Interviewer: The target is an HTH LytTR-type domain-containing protein from Paenibacillus. Its sequence is: MELLGVRVENGKPVGDFDTFSIDDLYFAEAFRPKANHILPLFHTRKGTFTVLTTLDEHYEAFKKYECIKLLDSSVFANIENIEYAKQDGRGAIVYFKDYPKPVYVSRDKKKYIRHLMTKSLL

The starting design is a 94-residue minibinder: QSDLDGLTFDEVMDAIETMYDGAKKQHEIEIKQGNKKYVPFVKKMRDRLKKIEKVGKKGDPKSDKSREKAIKILKKAMKIQAKMIEAIFDDDDQ

Backbone model:
Amino acid sequence: MELLGVRVENGKPVGDFDTFSIDDLYFAEAFRPKANHILPLFHTRKGTFTVLTTLDEHYEAFKKYECIKLLDSSVFANIENIEYAKQDGRGAIVYFKDYPKPVYVSRDKKKYIRHLMTKSLL
Amino acid sequence: QSDLDGLTFDEVMDAIETMYDGAKKQHEIEIKQGNKKYVPFVKKMRDRLKKIEKVGKKGDPKSDKSREKAIKILKKAMKIQAKMIEAIFDDDDQ
Repeated sequence: MELLGVRVENGKPVGDFDTFSIDDLYFAEAFRPKANHILPLFHTRKGTFTVLTTLDEHYEAFKKYECIKLLDSSVFANIENIEYAKQDGRGAIVYFKDYPKPVYVSRDKKKYIRHLMTKSLL
Repeated sequence: QSDLDGLTFDEVMDAIETMYDGAKKQHEIEIKQGNKKYVPFVKKMRDRLKKIEKVGKKGDPKSDKSREKAIKILKKAMKIQAKMIEAIFDDDDQ
């Protein structure tokens, strides 16, 4: 599935839009560029993008894909691009393949990344 | 901007539908928050995407004409969205 977004560089839109696929997606988060506007920010292999619809509306459209999971109230991710996860308090932190930014996973969402958690020693 | 030409009709229609649902909700949000500057942007974007019913009813998923019409609608809506996003980021009155 191809997605459309306005490219964001250094925290600002750069007057360009482009397509990216679900496969390109690491994660999407809610972000607030100004006091009255909360926009989704898509972190992908092709760069960072934003659009005017809410994060919730995009999640509703994407949740039909098994690789797309809500990991926190304001974050959804493509779990096929996660390299591994570590316990962090009652939740977890996930690390993506070839991407430096990790994402927090709330306690009730750990079920989606259980297969990626560090194994216990015996 | 030309990457849209590689999309199938169904991919374009899915994108239009997602943006239309989002534009309806964003229109309500801008009104509720009293953001009069931004209501016209979202209204124009929503109204352009509303053509989804005509394109869906008259479109053959295998027809290049149906696909090209849908892409044209999507491109114009994306240009409106890009202008609104630039205006938001430049808005020092928020």

Where does it sit on the target?

Designer: Its three helices and terminal loops cover a surface made mostly of strands and loops. The target offers nonpolar side chains at L4, V6, P13, F17 and L52, along with a polar loop carrying K34, N36 and H37. All the structures and outcomes here are computed predictions, untested by experiment.

Interviewer: The first trial is L4→F, in the binder's opening loop, where leucine rests against the target's own L4. What happens?

Designer: Predicted affinity falls, so leucine stays. The ring reaches target L4, F17 and T19, but distant contacts change too, with binder Y38 leaving target H37. The extra bulk may disturb how the binder sits.

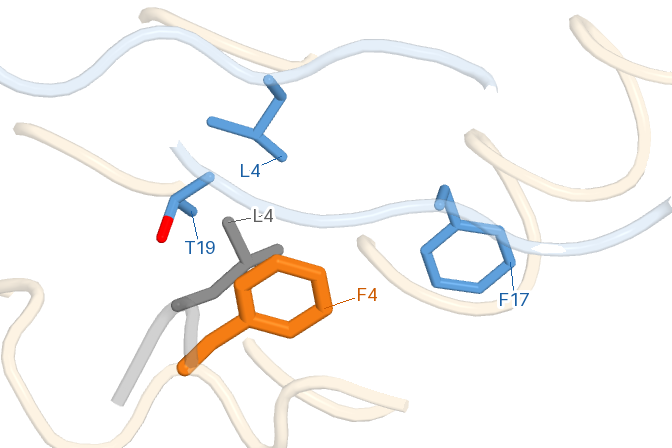
Binder L4→F near target L4, F17 and T19, with the old side chain gray, the new one orange and target residues blue. Throughout, dashed lines are the polar contacts of just the one model drawn; the discussion ignores those that don't recur across predictions.

Interviewer: What about G22→V in helix 1 with A82→V in helix 3? The glycine only grazes target T53, and the alanine target V6.

Designer: The pair is expected to enhance affinity greatly, and both enter the working design. Binder V22 lies against target L52 and T53, while binder V82 meets target V6, G15 and F17. The valines probably fill gaps over largely nonpolar surface, though their contributions cannot be separated.

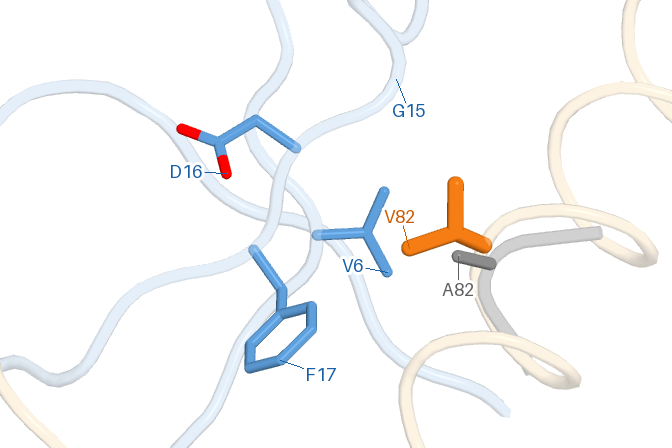
Binder A82→V with target V6, G15, D16 and F17.

Interviewer: Next, H27→K accompanies M78→G. The histidine in helix 1 has no lasting target contact, and the methionine in helix 3 covers target L4 and F17.

Designer: This is a much poorer predicted binder. The lysine finds no steady partner, and glycine hardly reaches the methionine's patch. Lost nonpolar packing and glycine's tendency to loosen helices are plausible causes, but the lysine may contribute.

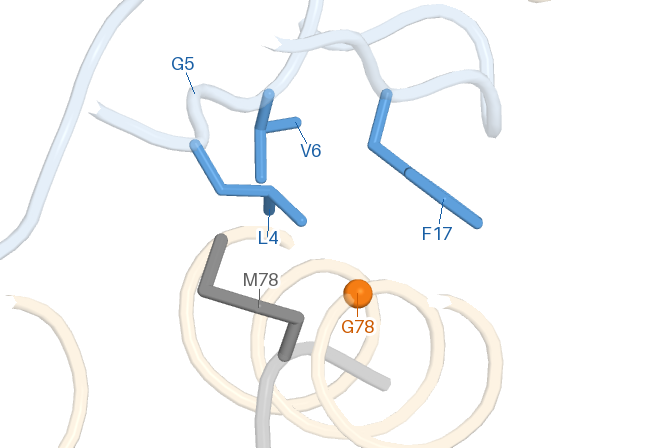
Binder M78→G beside target L4, G5, V6 and F17.

Interviewer: How does D3→P fare? In the working design, this opening-loop aspartate makes no consistent contact.

Designer: It is predicted to strengthen binding and is carried forward with the valines. Proline settles against target F17 and D18, and binder L7 gains target T19, although binder Q1 leaves target F17. Proline may steady the loop, and it removes a negative charge that lies near target D18 in the starting design.

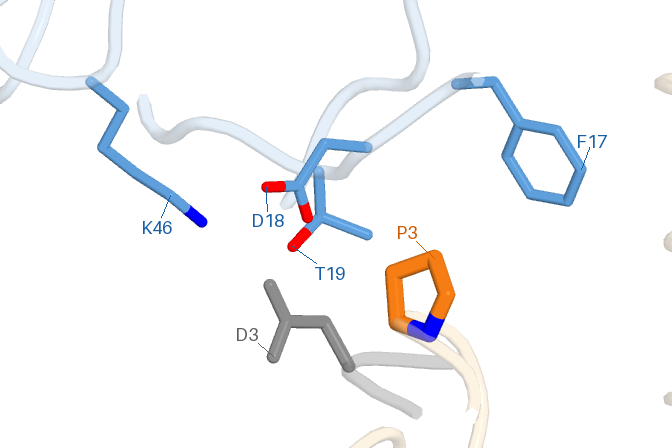
Binder D3→P with target F17, D18, T19 and K46.

Interviewer: Suppose L4→Y is combined with V22→Y. The leucine now touches target L4 and F17, and the valine target L52 and T53.

Designer: Predicted affinity falls sharply. Binder Y4 keeps the same partners. Binder Y22 retains target T53, reaches target E57 and hydrogen-bonds to target H58, but gives up target L52. Either ring could be too large for its place.

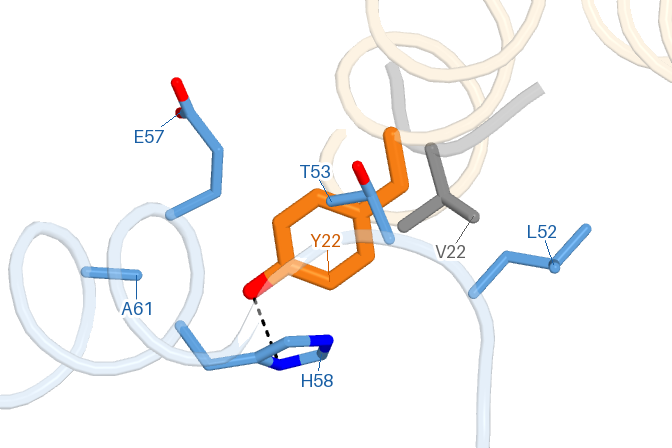
Binder V22→Y among target L52, T53, E57, H58 and A61.

Interviewer: In helix 2, binder Y38 leans on target H37. What does Y38→E do?

Designer: It is strongly disfavored by the calculation. Glutamate forms a salt bridge with target K34, but its contact with target H37 is gone, and the binder's opening loop loses contacts too. An ion pair competing with water seems a poor exchange for ring packing.

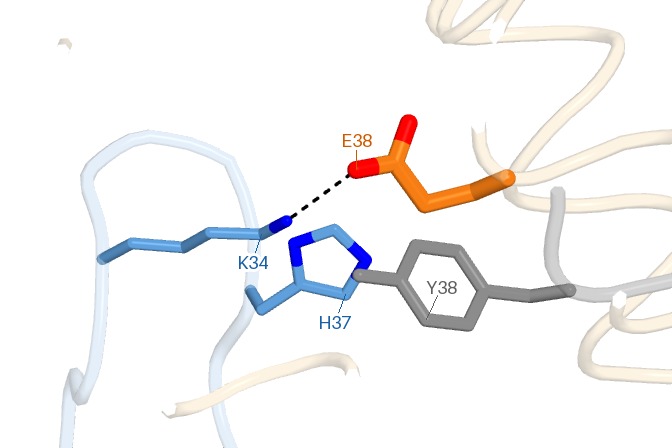
Binder Y38→E with target K34 and H37.

Interviewer: And L74→F, where the helix 3 leucine meets target L4?

Designer: That is expected to reduce affinity substantially. Phenylalanine still meets target L4, while binder V82 loses target F17 and binder L7 loses target T19. The larger side chain may push neighboring parts of the interface apart.

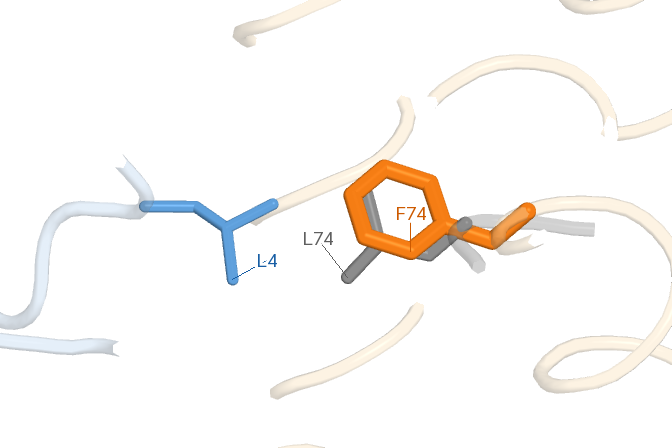
Binder L74→F next to target L4.

Interviewer: Farther along that helix, binder E86 touches target P13. What follows from E86→W?

Designer: Binding is predicted to weaken. Tryptophan spreads over target P13, V14 and G15, hydrogen-bonding to that glycine's backbone, and binder K79 gains a salt bridge with target D16. However, binder V82 loses target G15 and binder I85 loses target P13, suggesting that the new contacts displace more useful ones.

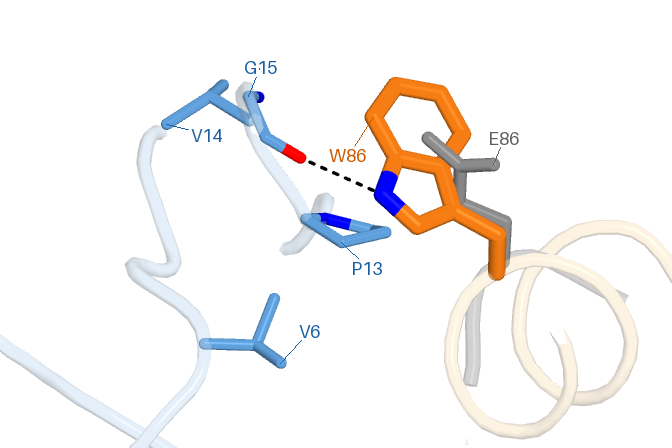
Binder E86→W alongside target V6, P13, V14 and G15.

Interviewer: Binder M45, in helix 2, only brushes target L52. How about M45→D?

Designer: Predicted affinity drops steeply. Aspartate has no stable target contact, and binder L7 leaves target T19. These small changes hardly explain the result; perhaps methionine supports the binder's core, where a charge would be costly.

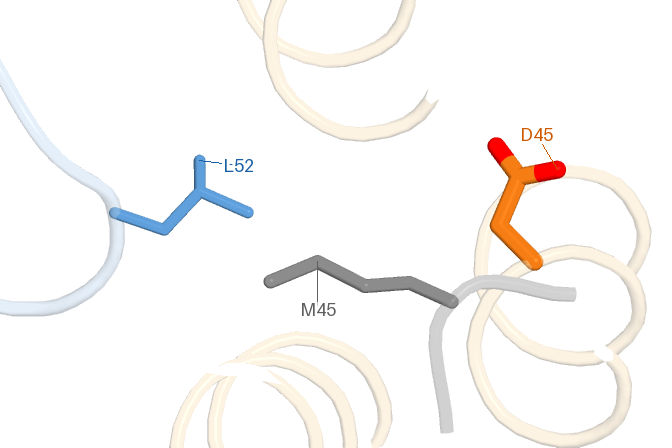
Binder M45→D with target L52.

Interviewer: Another trial pairs V22→I with I88→D. The valine sits on target L52 and T53, and the helix 3 isoleucine on target H37.

Designer: The calculation heavily disfavors the pair. It cannot place the binder reliably, so new contacts cannot be described. Putting a charge where isoleucine packs is a reasonable suspect, but crowding at binder position 22 is also possible.

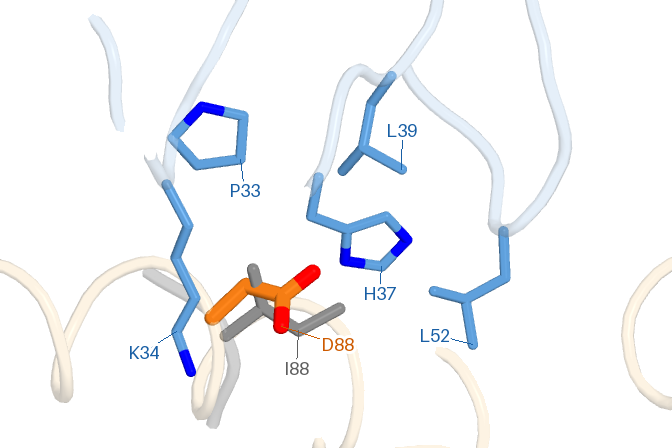
Binder I88→D with target P33, K34, H37, L39 and L52.

Interviewer: What of L7→F with Q26→N? The loop leucine contacts target E2 and T19. The helix 1 glutamine lies against target L52 and hydrogen-bonds to the backbone of target T53.

Designer: The result is a poorer predicted binder. Phenylalanine keeps leucine's partners, whereas asparagine loses the hydrogen bond and scarcely reaches target L52. The binder's tail also loses contacts with target K34 and N36. Glutamine's extra length may matter, though this trial does not isolate it.

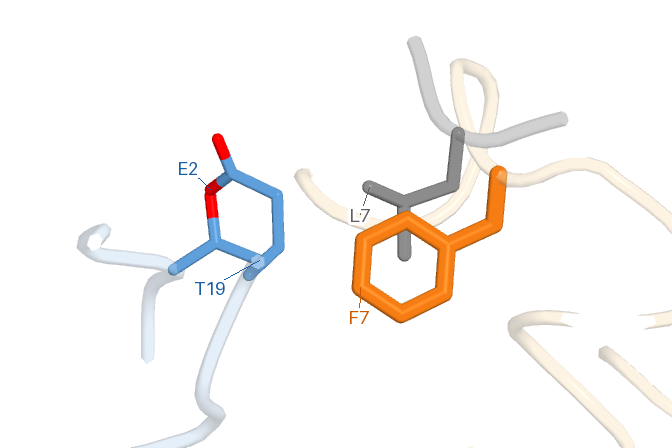
Binder L7→F beside target E2 and T19.

Interviewer: Within helix 1, take A15→W and E30→Q. The alanine skims target L4, while the glutamate touches and hydrogen-bonds to target H37.

Designer: Together they are predicted to weaken binding considerably. Tryptophan reaches target E2, L4 and T19, but binder L7 loses both its partners. The new glutamine has no steady contact, and binder Q26 loses its bond to target T53. Competition for space, the lost histidine interaction, or both could be responsible.

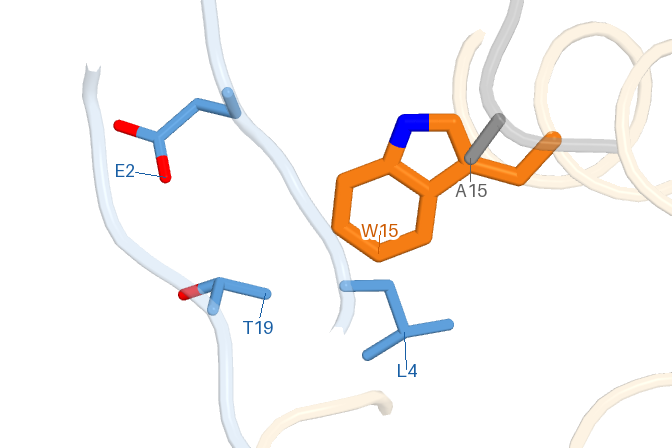
Binder A15→W near target E2, L4 and T19.

Interviewer: In the binder's tail, D91 makes a backbone hydrogen bond to target K34. What happens with D91→F?

Designer: Predicted affinity falls a long way. Phenylalanine makes only glancing contact with target K34, the binder shifts, and binder P3 and L4 lose contacts. Although the original bond uses the backbone, aspartate may help the tail adopt the shape that allows it.

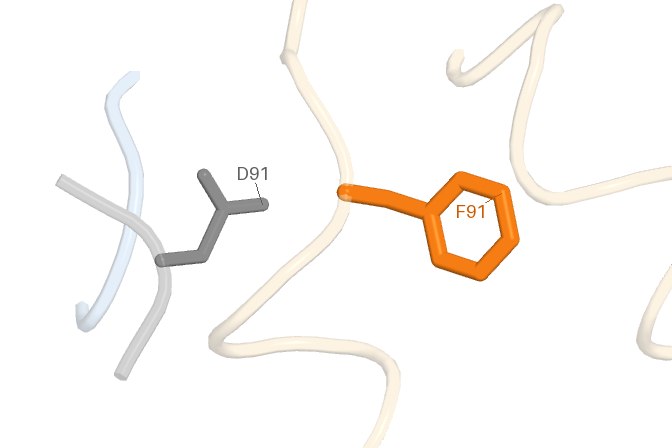
Binder D91→F, with the old binder laid onto the new pose and no target residue close enough to draw.

Interviewer: Binder Q33, in helix 1, is just within reach of target N36. Does Q33→K change anything?

Designer: Predicted affinity is essentially unchanged, so the working design keeps glutamine. Lysine adds a hydrogen bond to the backbone of target N36, which may only repay the cost of shedding water and restraining a flexible side chain.

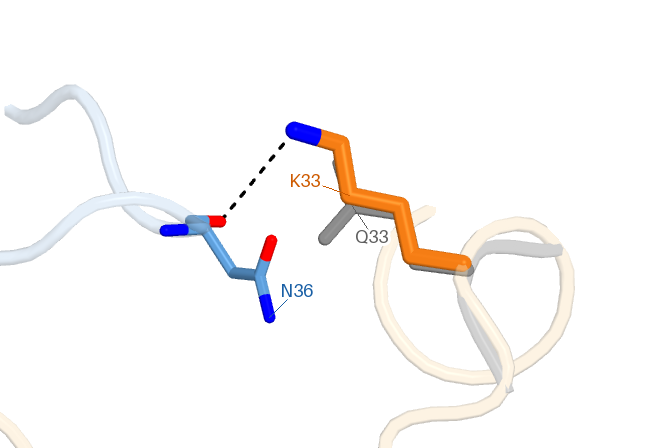
Binder Q33→K next to target N36.

Interviewer: Returning to the tyrosine against target H37, what about Y38→F?

Designer: The calculation has no real preference, and tyrosine stays. Phenylalanine preserves the contact with target H37. Taken with the glutamate trial, this suggests that the ring matters and the hydroxyl is dispensable.

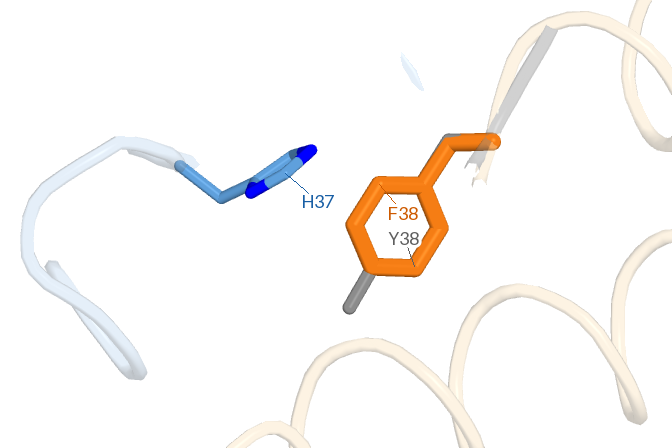
Binder Y38→F beside target H37.

Interviewer: In helix 3, binder M84 rests on target L52. How does M84→V compare?

Designer: It is a far poorer predicted binder. Valine still touches target L52, but binder D92 loses its salt bridge with target K34, and binder Q94 loses contacts with target K34 and N36. A short, branched side chain may fit this helical position differently enough to unsettle the tail.

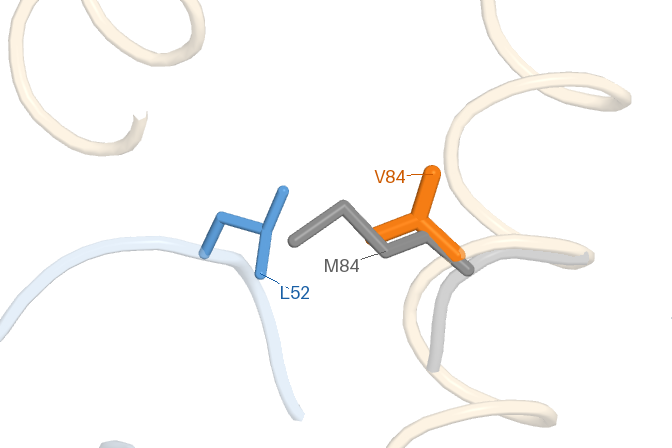
Binder M84→V with target L52.

Interviewer: Consider E86→H with F89→P. The glutamate touches target P13, and the phenylalanine, near the end of helix 3, contacts target K12, P13, F31 and P33.

Designer: These substitutions are expected to reduce affinity greatly, and no dependable arrangement of the complex emerges. Proline removes a broad aromatic surface and lacks the backbone hydrogen used in helical bonding. That could explain the result, although histidine's share is unknown.

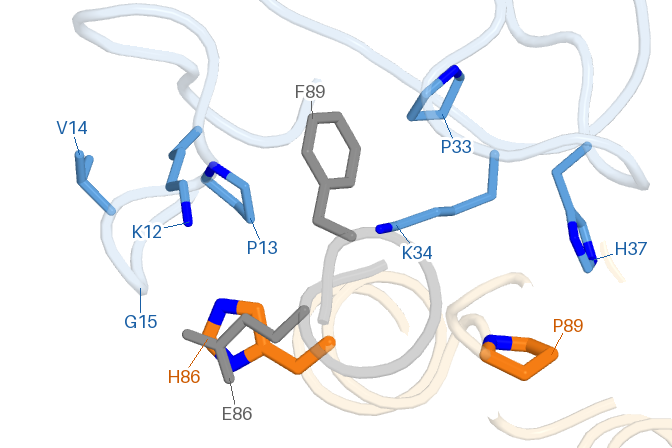
Binder F89→P and E86→H, laid onto the earlier design's pose, near target K12, P13, V14, G15, P33, K34 and H37.

Interviewer: What if M78→S comes with M84→W? The first methionine covers target L4 and F17, the second target L52.

Designer: Binding is predicted to weaken markedly. Both replacements keep those partners, so the local contacts explain little, though binder L4 loses target L4 and binder L7 loses target T19. As in the other trials at these positions, methionine's flexible nonpolar chain may fit better than its replacements.

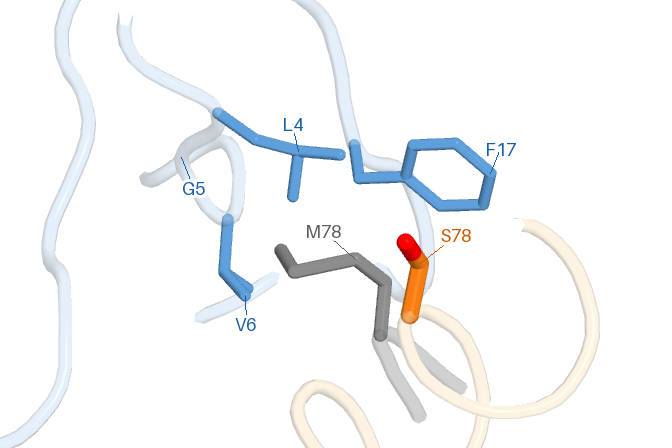
Binder M78→S with target L4, G5, V6 and F17.

Interviewer: Binder E11, in helix 1, lightly touches target E2. What does E11→Y bring?

Designer: A large fall in predicted affinity. Tyrosine hydrogen-bonds to the backbone of target E2, but binder P3, L4 and L7 lose contact with target F17, L4 and E2, respectively. Accommodating the ring appears to dislodge the opening loop.

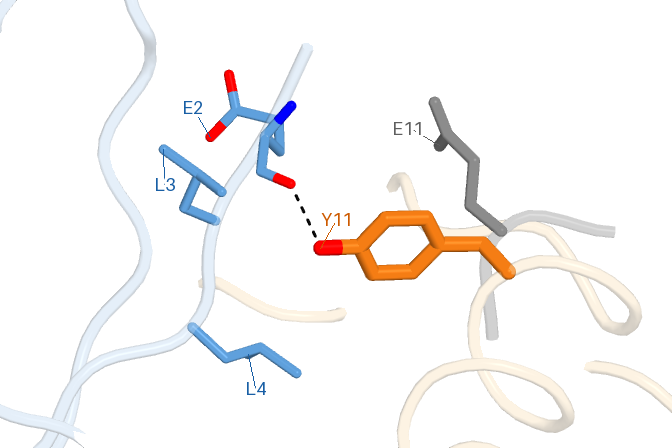
Binder E11→Y near target E2, L3 and L4, with the old binder laid onto the new pose.

Interviewer: Which design comes out best overall?

Designer: The one carrying D3→P, G22→V and A82→V. It is a much better predicted binder than the starting design, with a confidently modelled interface. Its sequence is: QSPLDGLTFDEVMDAIETMYDVAKKQHEIEIKQGNKKYVPFVKKMRDRLKKIEKVGKKGDPKSDKSREKAIKILKKAMKIQVKMIEAIFDDDDQ

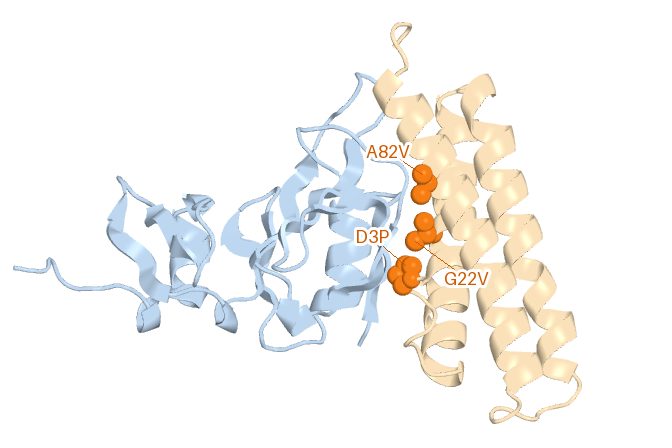
The whole final complex, with the target pale blue, the binder pale orange and side chains that differ from the start as orange spheres.

Interviewer: What does this target want from a binder?

Designer: The predictions favor closely fitted nonpolar side chains. Binder L4, L74, M78 and V82 cover the strand patch of target L4, V6 and F17, with binder P3 at its edge. Binder V22, M84 and I85 surround target L52, and binder F89 lies against target P13, F31 and P33. The valines at binder positions 22 and 82 are favored as a pair, and methionine remains the preferred choice at 45, 78 and 84.

Around target H37, the favored design has binder I88, a hydrogen bond from binder E30, and an aromatic ring at binder position 38, either tyrosine or phenylalanine. Binder Q26 and Q81 bond to the target backbone at T53 and L52, while binder K25 and D92 pair with target E57 and K34, though no trial isolates these polar residues.

The predictions argue against replacing packing residues with acidic ones, shortening the methionines, or adding large rings around contacts that already fit. Glycine and proline in helix 3 also look risky, although each appears only alongside another substitution. On this surface, a new hydrogen bond or salt bridge is not expected to raise affinity when it costs existing packing.